The target is a bacterial mRNA interferase: MSLARGTVVLVDLEPTRGHEQQGTRPCVVVSDAAVNSNQRFPLIAVVPVTGTPAPGALYPALAPGASGLSKPSTALVDQVRSIDKQRIRRRYGQVSAAELEAIDNGLCLYLGLDPDP

The starting antibody Fv, with heavy (HC) and light (LC) chains each numbered sequentially: VH: EVQLVESGGGLVQPGGSLRLSCAASGFTFSDYVMNWVRQAPGKGLEWVGEIRSIAGVDTTHYAESVKGRFTISRDDSKNSLYLQMNSLKTEDTAVYYCARDNNYGPGESGEDNKKNPWGQGTTVTVSS VL: DIVMTQTPLSLSVTPGQPASISCKSSQSYVDDAIEIKVNWVLQKPGQSPQRLIYETSNRDSGVPDRFSGSGSGTDFTLKISRVEAEDVGVYYCMQETYPLTFGQGTKLEIK

Predicted complex (target, then binder):
Amino acid sequence: MSLARGTVVLVDLEPTRGHEQQGTRPCVVVSDAAVNSNQRFPLIAVVPVTGTPAPGALYPALAPGASGLSKPSTALVDQVRSIDKQRIRRRYGQVSAAELEAIDNGLCLYLGLDPDP
Amino acid sequence: EVQLVESGGGLVQPGGSLRLSCAASGFTFSDYVMNWVRQAPGKGLEWVGEIRSIAGVDTTHYAESVKGRFTISRDDSKNSLYLQMNSLKTEDTAVYYCARDNNYGPGESGEDNKKNPWGQGTTVTVSS
Amino acid sequence: DIVMTQTPLSLSVTPGQPASISCKSSQSYVDDAIEIKVNWVLQKPGQSPQRLIYETSNRDSGVPDRFSGSGSGTDFTLKISRVEAEDVGVYYCMQETYPLTFGQGTKLEIK
């Protein structure tokens, strides 16, 4: 299976510490497709998803449906992390282009990156 | 047409080894998680293990009853799934099925998901 | 692992009558956002398993419309609107969100 940015995957996040998201839960793939497909590179970057709504630029809303999400959900951009590809349990669908753009904007905000003058 | 054909079953003594194969056709084999499922005589279906190839990485998981003794592998260039069974026990006697996981990625056709994901099975008998 | 529990374990039905099989999962969601969905599988006597229903309510190709699946949360149901002699066998519910887990099976017999 190949993984594009915006793909929802089921990930085993344990063990965790502190305020990190726990358990096996959906995440959105945010690393580049060239990194994701490289067999010699064991890591990908993901943004965890929760079914609990939250407002703010770090918490984009994700619609249920084509993504494989079963209810309105929230991306937790402030919990972006690298994971070993072996933590991926299942692949689902993709978030919309607008949702991925919102995640990208949140990542730029969180990481102090300049998105585009 | 989706087809899964298991082979390699037979009679083996306890402590012996056997290798099962599953030939797949009619779908993009590399896109799917593949499973081995077994059924002991007169019993229900029991998951044996899975193998997935996601983002260029093969990952396996096993039922506790077979962990350390069984190894699942796949060859996507040959559309083939394998089960290497070592240190066989009489309780491993079963019909073994390969099964396609119904999860699919974005862009996969819904038509493949409407087709039976089960093979016909191959019989393993472990008896002294 | 997600435990799947079927009821009844045995069912004897007069041809032409409806039948209903219940399946309960030990959890309703994988965390808050992915709902558990079930498949229904029939194993006719002497045959390999044959999937009837996927993702709770979708029939596989060639499955008669007298079979229907429904449910949400932890409660799932397979209904056969009019049982026919060819429907004899063992019915399993199962889920694929984690490692595959199966219900115990429900044996359907014709009375």

All structures and binding changes are computed from each variant's modelled interface, not measured.

## Step 1

Asparagine in place of both HC Ser53 and HC Gly110, with serine in place of LC Thr97, leaves predicted binding about the same. HC residue 53 bonds to target Met1 through its backbone, which may explain its tolerance, and the other two positions make little or no contact. The starting design remains the template, the best variant so far.

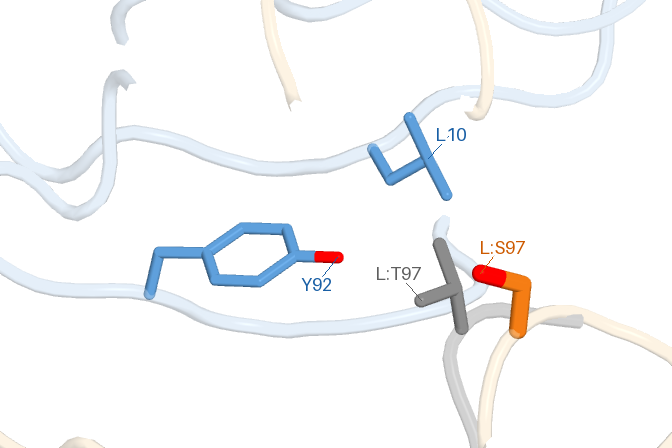
Serine (new side chain, orange) in place of LC Thr97 (old side chain, gray), with target Leu10 and Tyr92 (blue). These views use one predicted model apiece and draw its polar contacts as dashes; only those that persist from model to model count as bonds in the text.

## Step 2

Asparagine in place of HC Pro106 and serine in place of LC Asp31 are predicted to improve binding, and both enter the template. HC residue 106 still rests against target Gln94. LC residue 31 gives up its salt bridge to target Arg25, which now pairs with LC Asp32, possibly a better arrangement for the loop.

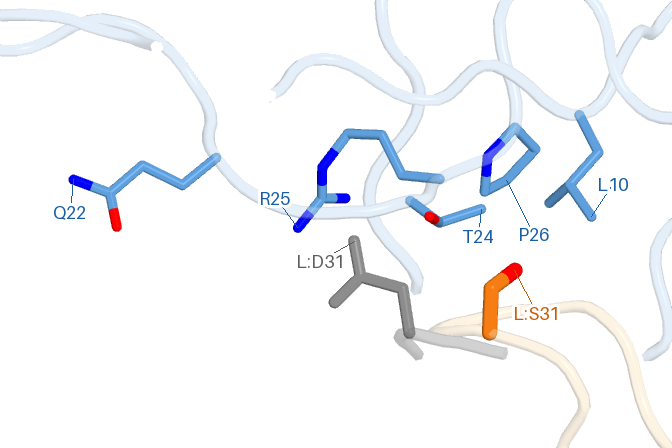
Serine in place of LC Asp31, with target Leu10, Thr24, Arg25 and Pro26.

## Step 3

Arginine in place of both HC Tyr104 and LC Glu96, with glycine in place of LC Asp32, is predicted to impair binding. Glycine loses the aspartate's salt bridge to target Arg25 and hydrogen bonds to target Thr50 and Gly51. The new positive charges near target Arg90 and Arg91 may add repulsion.

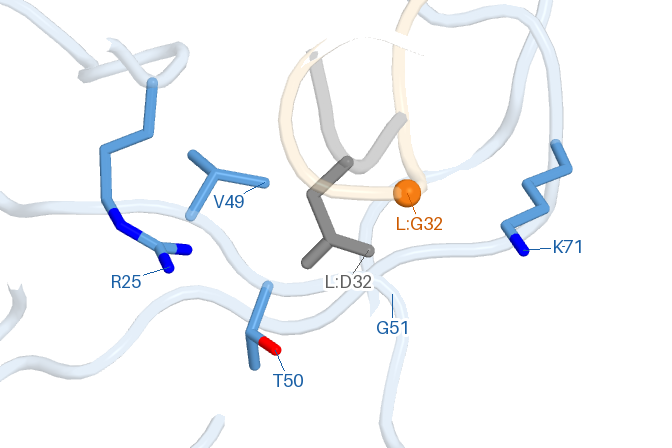
Glycine in place of LC Asp32, with target Arg25, Thr50, Gly51 and Lys71.

## Step 4

With arginine in place of HC Glu50 and lysine in place of LC Asp32, predicted binding is severely impaired. No reliable complex emerges. HC Glu50 has no stable contact in the template, but LC Asp32 pairs with target Arg25, and reversing two charges probably suits this basic surface poorly.

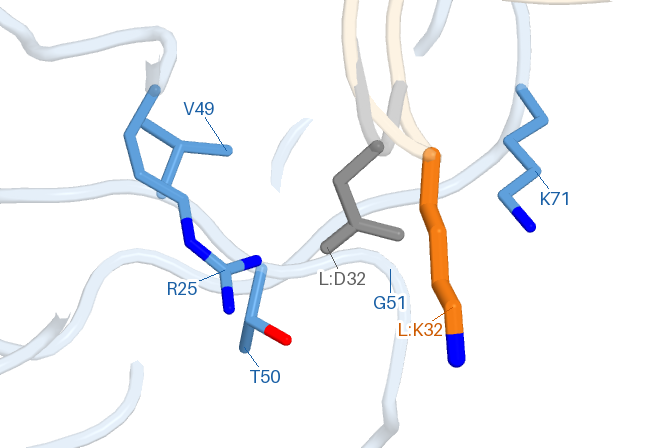
Lysine in place of LC Asp32, with target Arg25, Thr50 and Lys71.

## Step 5

Histidine in place of HC Thr59, tyrosine in place of LC Ala33 and asparagine in place of LC Glu35 are predicted to impair binding greatly. In the template, both LC positions bond through their backbones to target Ser70. Tyrosine might crowd that close approach, but the variant's placement is too uncertain to tell.

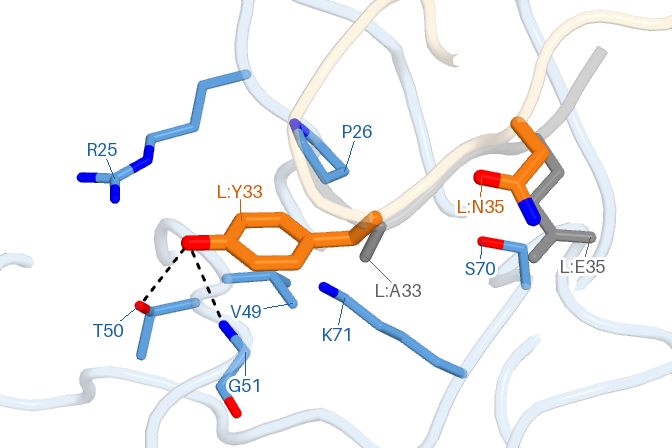
Tyrosine in place of LC Ala33 and asparagine in place of LC Glu35, with target Ser70 and Lys71.

## Step 6

Asparagine in place of HC Lys114, together with aspartate in place of LC Ser31, impairs predicted binding. The aspartate regains its salt bridge to target Arg25, yet HC Ser30, Ser53 and Ile54 lose hold of target Met1. Since HC residue 114 makes no stable contact, the aspartate is the likelier cause.

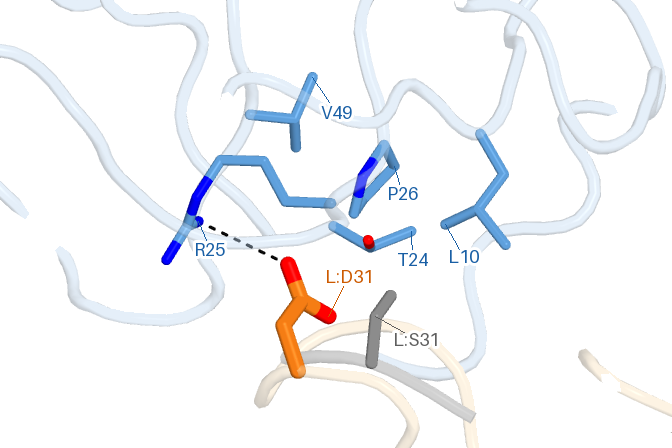
Aspartate in place of LC Ser31, with target Arg25 and Pro26.

## Step 7

This step puts alanine in place of HC Asp31, isoleucine in place of HC Thr59 and leucine in place of LC Glu35, and is predicted to impair binding. Leucine preserves the contacts with target Ser70, and isoleucine settles against target Gln86. Lost HC contacts with target Met1 and Ser37 may outweigh that gain.

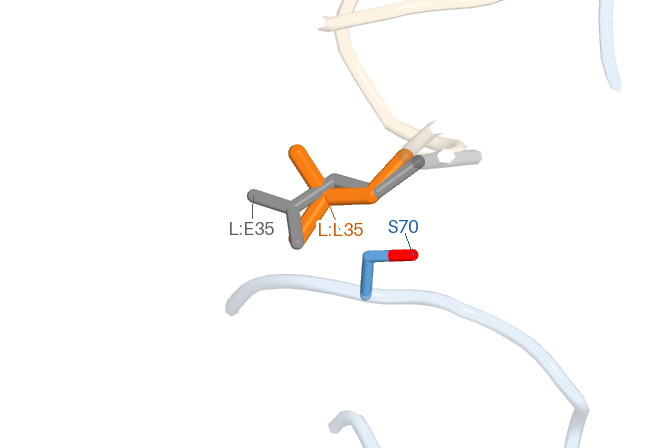
Leucine in place of LC Glu35, with target Ser70.

## Step 8

Tryptophan in place of both HC Ile54 and LC Ile34 is predicted to impair binding. The rings reach more of the target, adding hydrogen bonds to its Ile88 backbone and Tyr92, respectively. However, HC Ser30 and Ser53 lose their backbone bonds to target Met1, suggesting that the bulk displaces nearby loops.

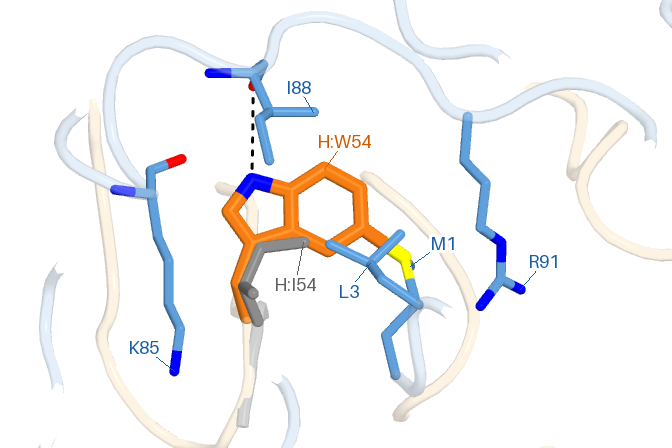
Tryptophan in place of HC Ile54, with target Met1, Leu3, Lys85, Ile88 and Arg91.

## Step 9

With glutamate in place of HC Asn103, tyrosine in place of LC Ser31 and aspartate in place of LC Tyr98, modelled binding is impaired. The acids form salt bridges to target Arg91 and Arg89, and the new tyrosine meets target Leu10 and Thr24. Apart from HC Ile54 leaving target Leu3, the contacts offer little explanation.

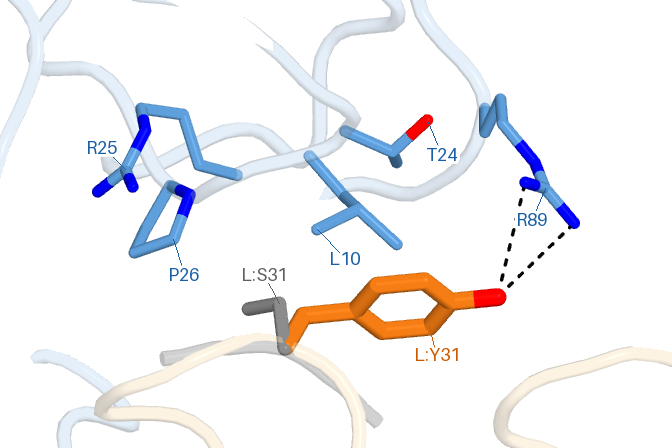
Tyrosine in place of LC Ser31, with target Leu10 and Thr24.

## Step 10

Isoleucine in place of HC Ser53 and alanine in place of HC Tyr104 are predicted to impair binding. The backbone bond from HC residue 53 to target Met1, which survives with asparagine, disappears, perhaps because isoleucine branches close to the backbone. Alanine also removes glancing contacts with target Arg91, Tyr92 and Gly93.

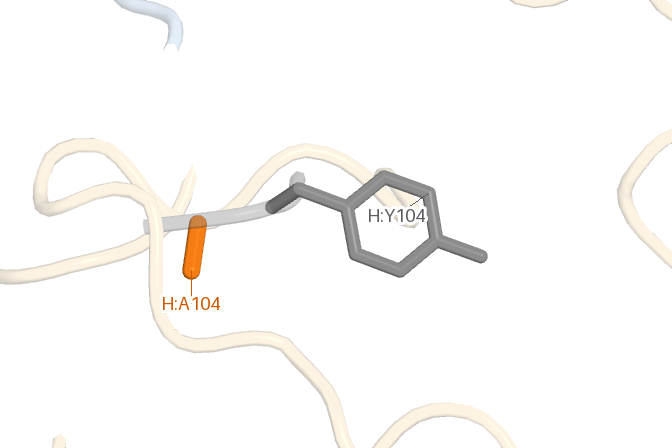
Alanine in place of HC Tyr104, with the old binder overlaid on the new pose and no target residue close enough to show.

## Step 11

Leucine in place of HC Asp31, threonine in place of HC Asp101 and lysine in place of LC Tyr98 sharply impair predicted binding. Leucine contacts target Met1, but HC Ser30, Ser53 and Ile54 release it. Removing two acids and adding a lysine beside target Arg89 probably worsens the charge match.

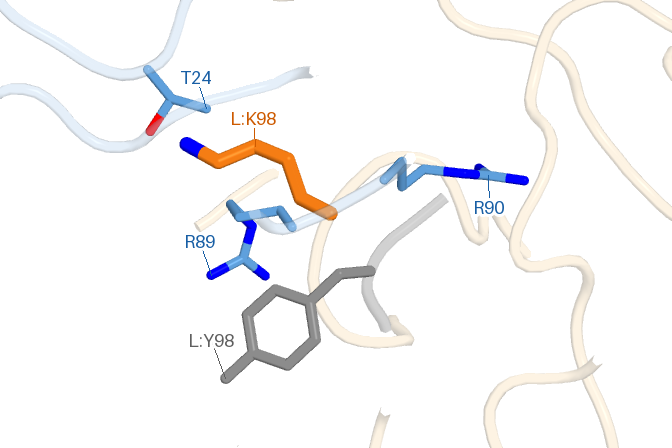
Lysine in place of LC Tyr98, with target Thr24, Arg89 and Arg90.

## Step 12

This step puts isoleucine in place of HC Arg52, asparagine in place of HC Asp101 and tyrosine in place of HC Gly107, and is predicted to improve binding. All three join the template. HC residue 52 trades contacts with target Ile88 and Arg89 for hydrophobic packing against target Met1, plausibly also relieving charge repulsion. The asparagine and tyrosine only graze target Arg90 and Ala66, while HC Val33 and LC Thr97 now engage that arginine.

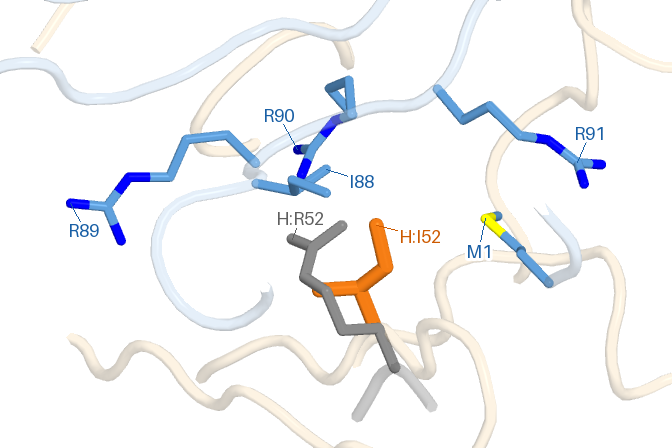
Isoleucine in place of HC Arg52, with target Met1, Ile88, Arg89 and Arg90.

## Step 13

Arginine in place of HC Asp31, tyrosine in place of HC Val57 and methionine in place of HC Gly105 are predicted to impair binding. Tyrosine extends to target Gln39, Phe41 and Pro42, and methionine lies against target Tyr92 and Gly93. These gains may be offset by positive charge near target Arg91 and by lost bonds from HC Ser30 and Ser53 to target Met1.

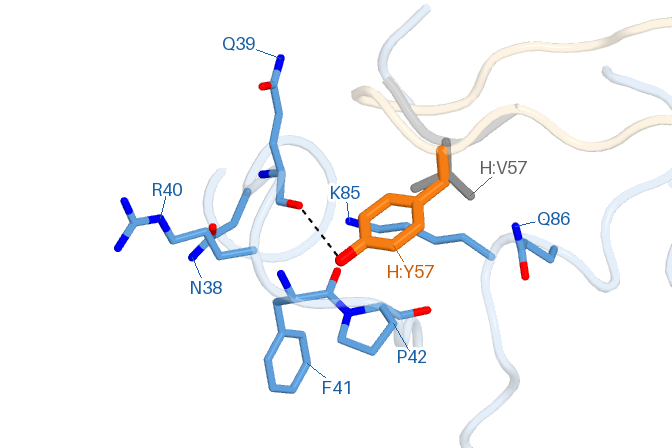
Tyrosine in place of HC Val57, with target Gln39, Phe41, Pro42, Lys85 and Gln86.

## Step 14

With proline in place of HC Asn106, histidine in place of LC Thr97 and glycine in place of LC Pro99, predicted binding improves, giving a new template. Histidine keeps the backbone bond to target Arg90 and adds a hydrogen bond to target Tyr92. The restored proline rests on target Gly93 and Gln94, and neighboring HC Tyr107 now engages target Thr7 and Arg91. Glycine makes little contact, and the individual contributions are unresolved.

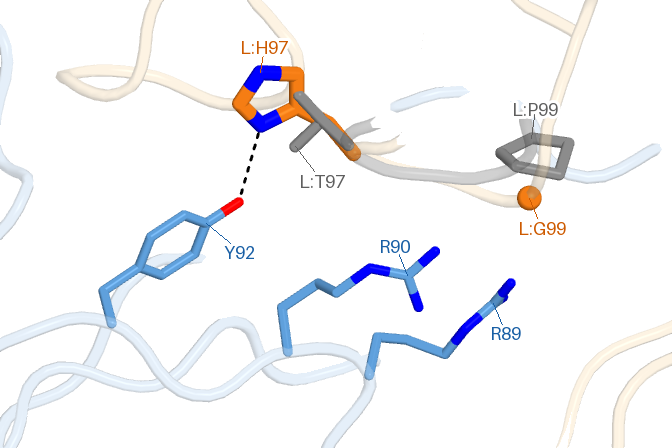
Histidine in place of LC Thr97 and glycine in place of LC Pro99, with target Arg89, Arg90 and Tyr92.

## Step 15

Glutamine in place of HC Thr59 and tyrosine in place of LC Ile34 are predicted to impair binding severely. Glutamine gains bonds to the backbone of target Gln86 and Ile88. The tyrosine, however, contacts target Gly68 instead of Pro26, and LC Asp32 loses the salt bridge it makes to target Lys71 in the template. The larger ring may unseat this loop.

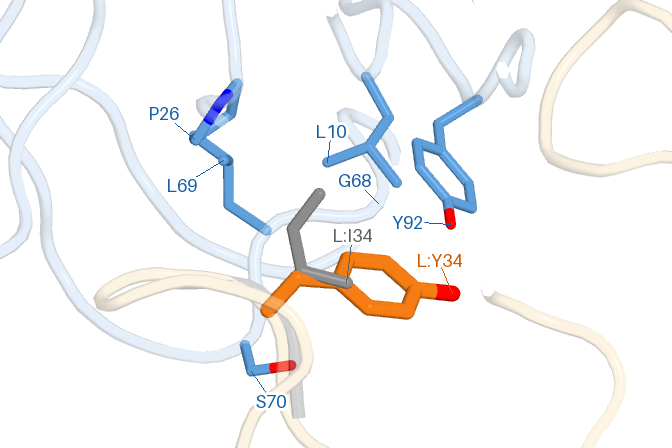
Tyrosine in place of LC Ile34, with target Pro26, Gly68 and Tyr92.

## Step 16

Serine in place of HC Tyr107 and leucine in place of LC Val30 leave predicted binding essentially unchanged, so the template stays. Serine loses all of the tyrosine's contacts with target Ala4, Thr7, Arg91 and Gln94. New backbone bonds from LC Leu30 to target Thr24 and from HC Tyr104 to target Gly93 may compensate.

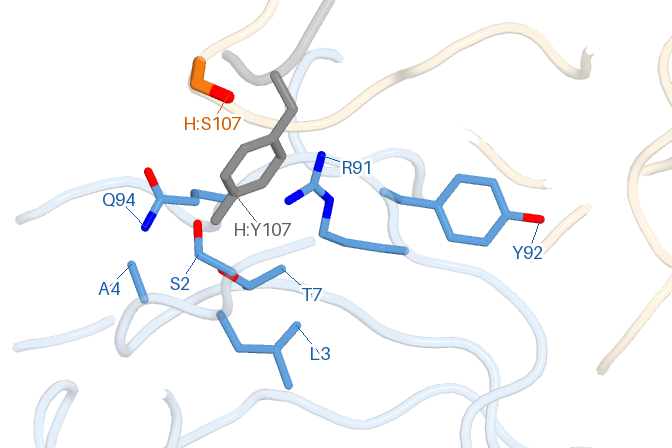
Serine in place of HC Tyr107, with target Ala4, Thr7, Arg91 and Gln94.

## Step 17

With aspartate in place of HC Asn103, serine in place of HC Tyr107 and glutamate in place of HC Asp112, predicted binding holds about level, and the template is retained. The tyrosine's contacts vanish again, and HC residue 112 has no stable contact. A salt bridge replaces the hydrogen bond between HC residue 103 and target Arg91, perhaps balancing the loss.

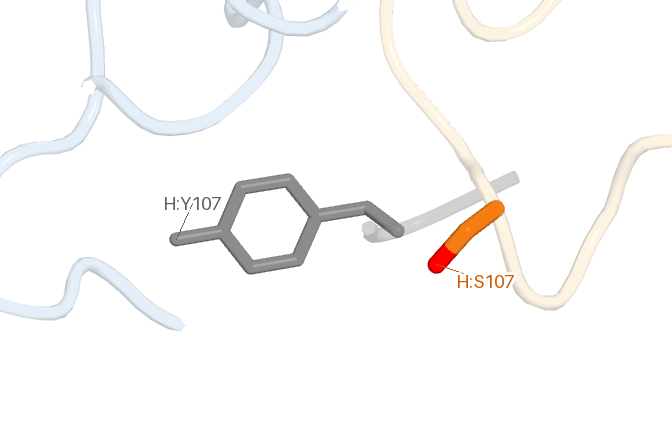
Serine in place of HC Tyr107, with the old binder overlaid on the new pose and no target residue near enough to draw.

## What the predictions favor

The best design overall is the step 14 template, predicted to bind far better than the start: VH: EVQLVESGGGLVQPGGSLRLSCAASGFTFSDYVMNWVRQAPGKGLEWVGEIISIAGVDTTHYAESVKGRFTISRDDSKNSLYLQMNSLKTEDTAVYYCARNNNYGPYESGEDNKKNPWGQGTTVTVSS VL: DIVMTQTPLSLSVTPGQPASISCKSSQSYVSDAIEIKVNWVLQKPGQSPQRLIYETSNRDSGVPDRFSGSGSGTDFTLKISRVEAEDVGVYYCMQEHYGLTFGQGTKLEIK

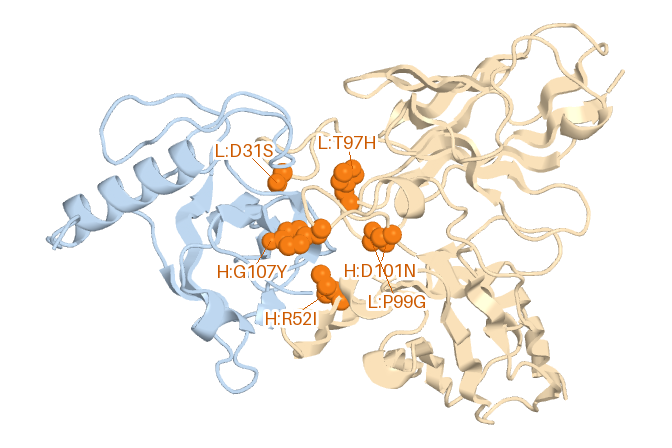
The whole final complex, with the target pale blue, the binder pale orange and side chains that differ from the start as orange spheres.

This design carries the new residues HC Ile52, Asn101 and Tyr107 and LC Ser31, His97 and Gly99. Because substitutions come in groups, preferences at single positions are inferences.

The predictions favor aliphatic side chains at HC 52 and 54 against target Met1, supported by backbone bonds from HC Ser30, Ser53 and Ala55. Every variant that loses the HC Ser30 bond has weaker predicted binding. Along target Arg89 to Tyr92, they favor acidic and hydrogen-bonding partners: HC Asp31, Glu50 and Asn103 and LC His97 and Tyr98. The first LC loop does best with a small serine at 31, aspartate at 32 toward target Lys71, backbone bonds from 33 and 35 to target Ser70, and isoleucine at 34 against target Pro26 and Tyr92. HC Tyr107 appears replaceable despite its extensive contacts.

The predictions disfavor added positive charge facing this basic surface, aromatic bulk at LC 34, and extra contacts gained at the expense of the backbone bonds to target Met1.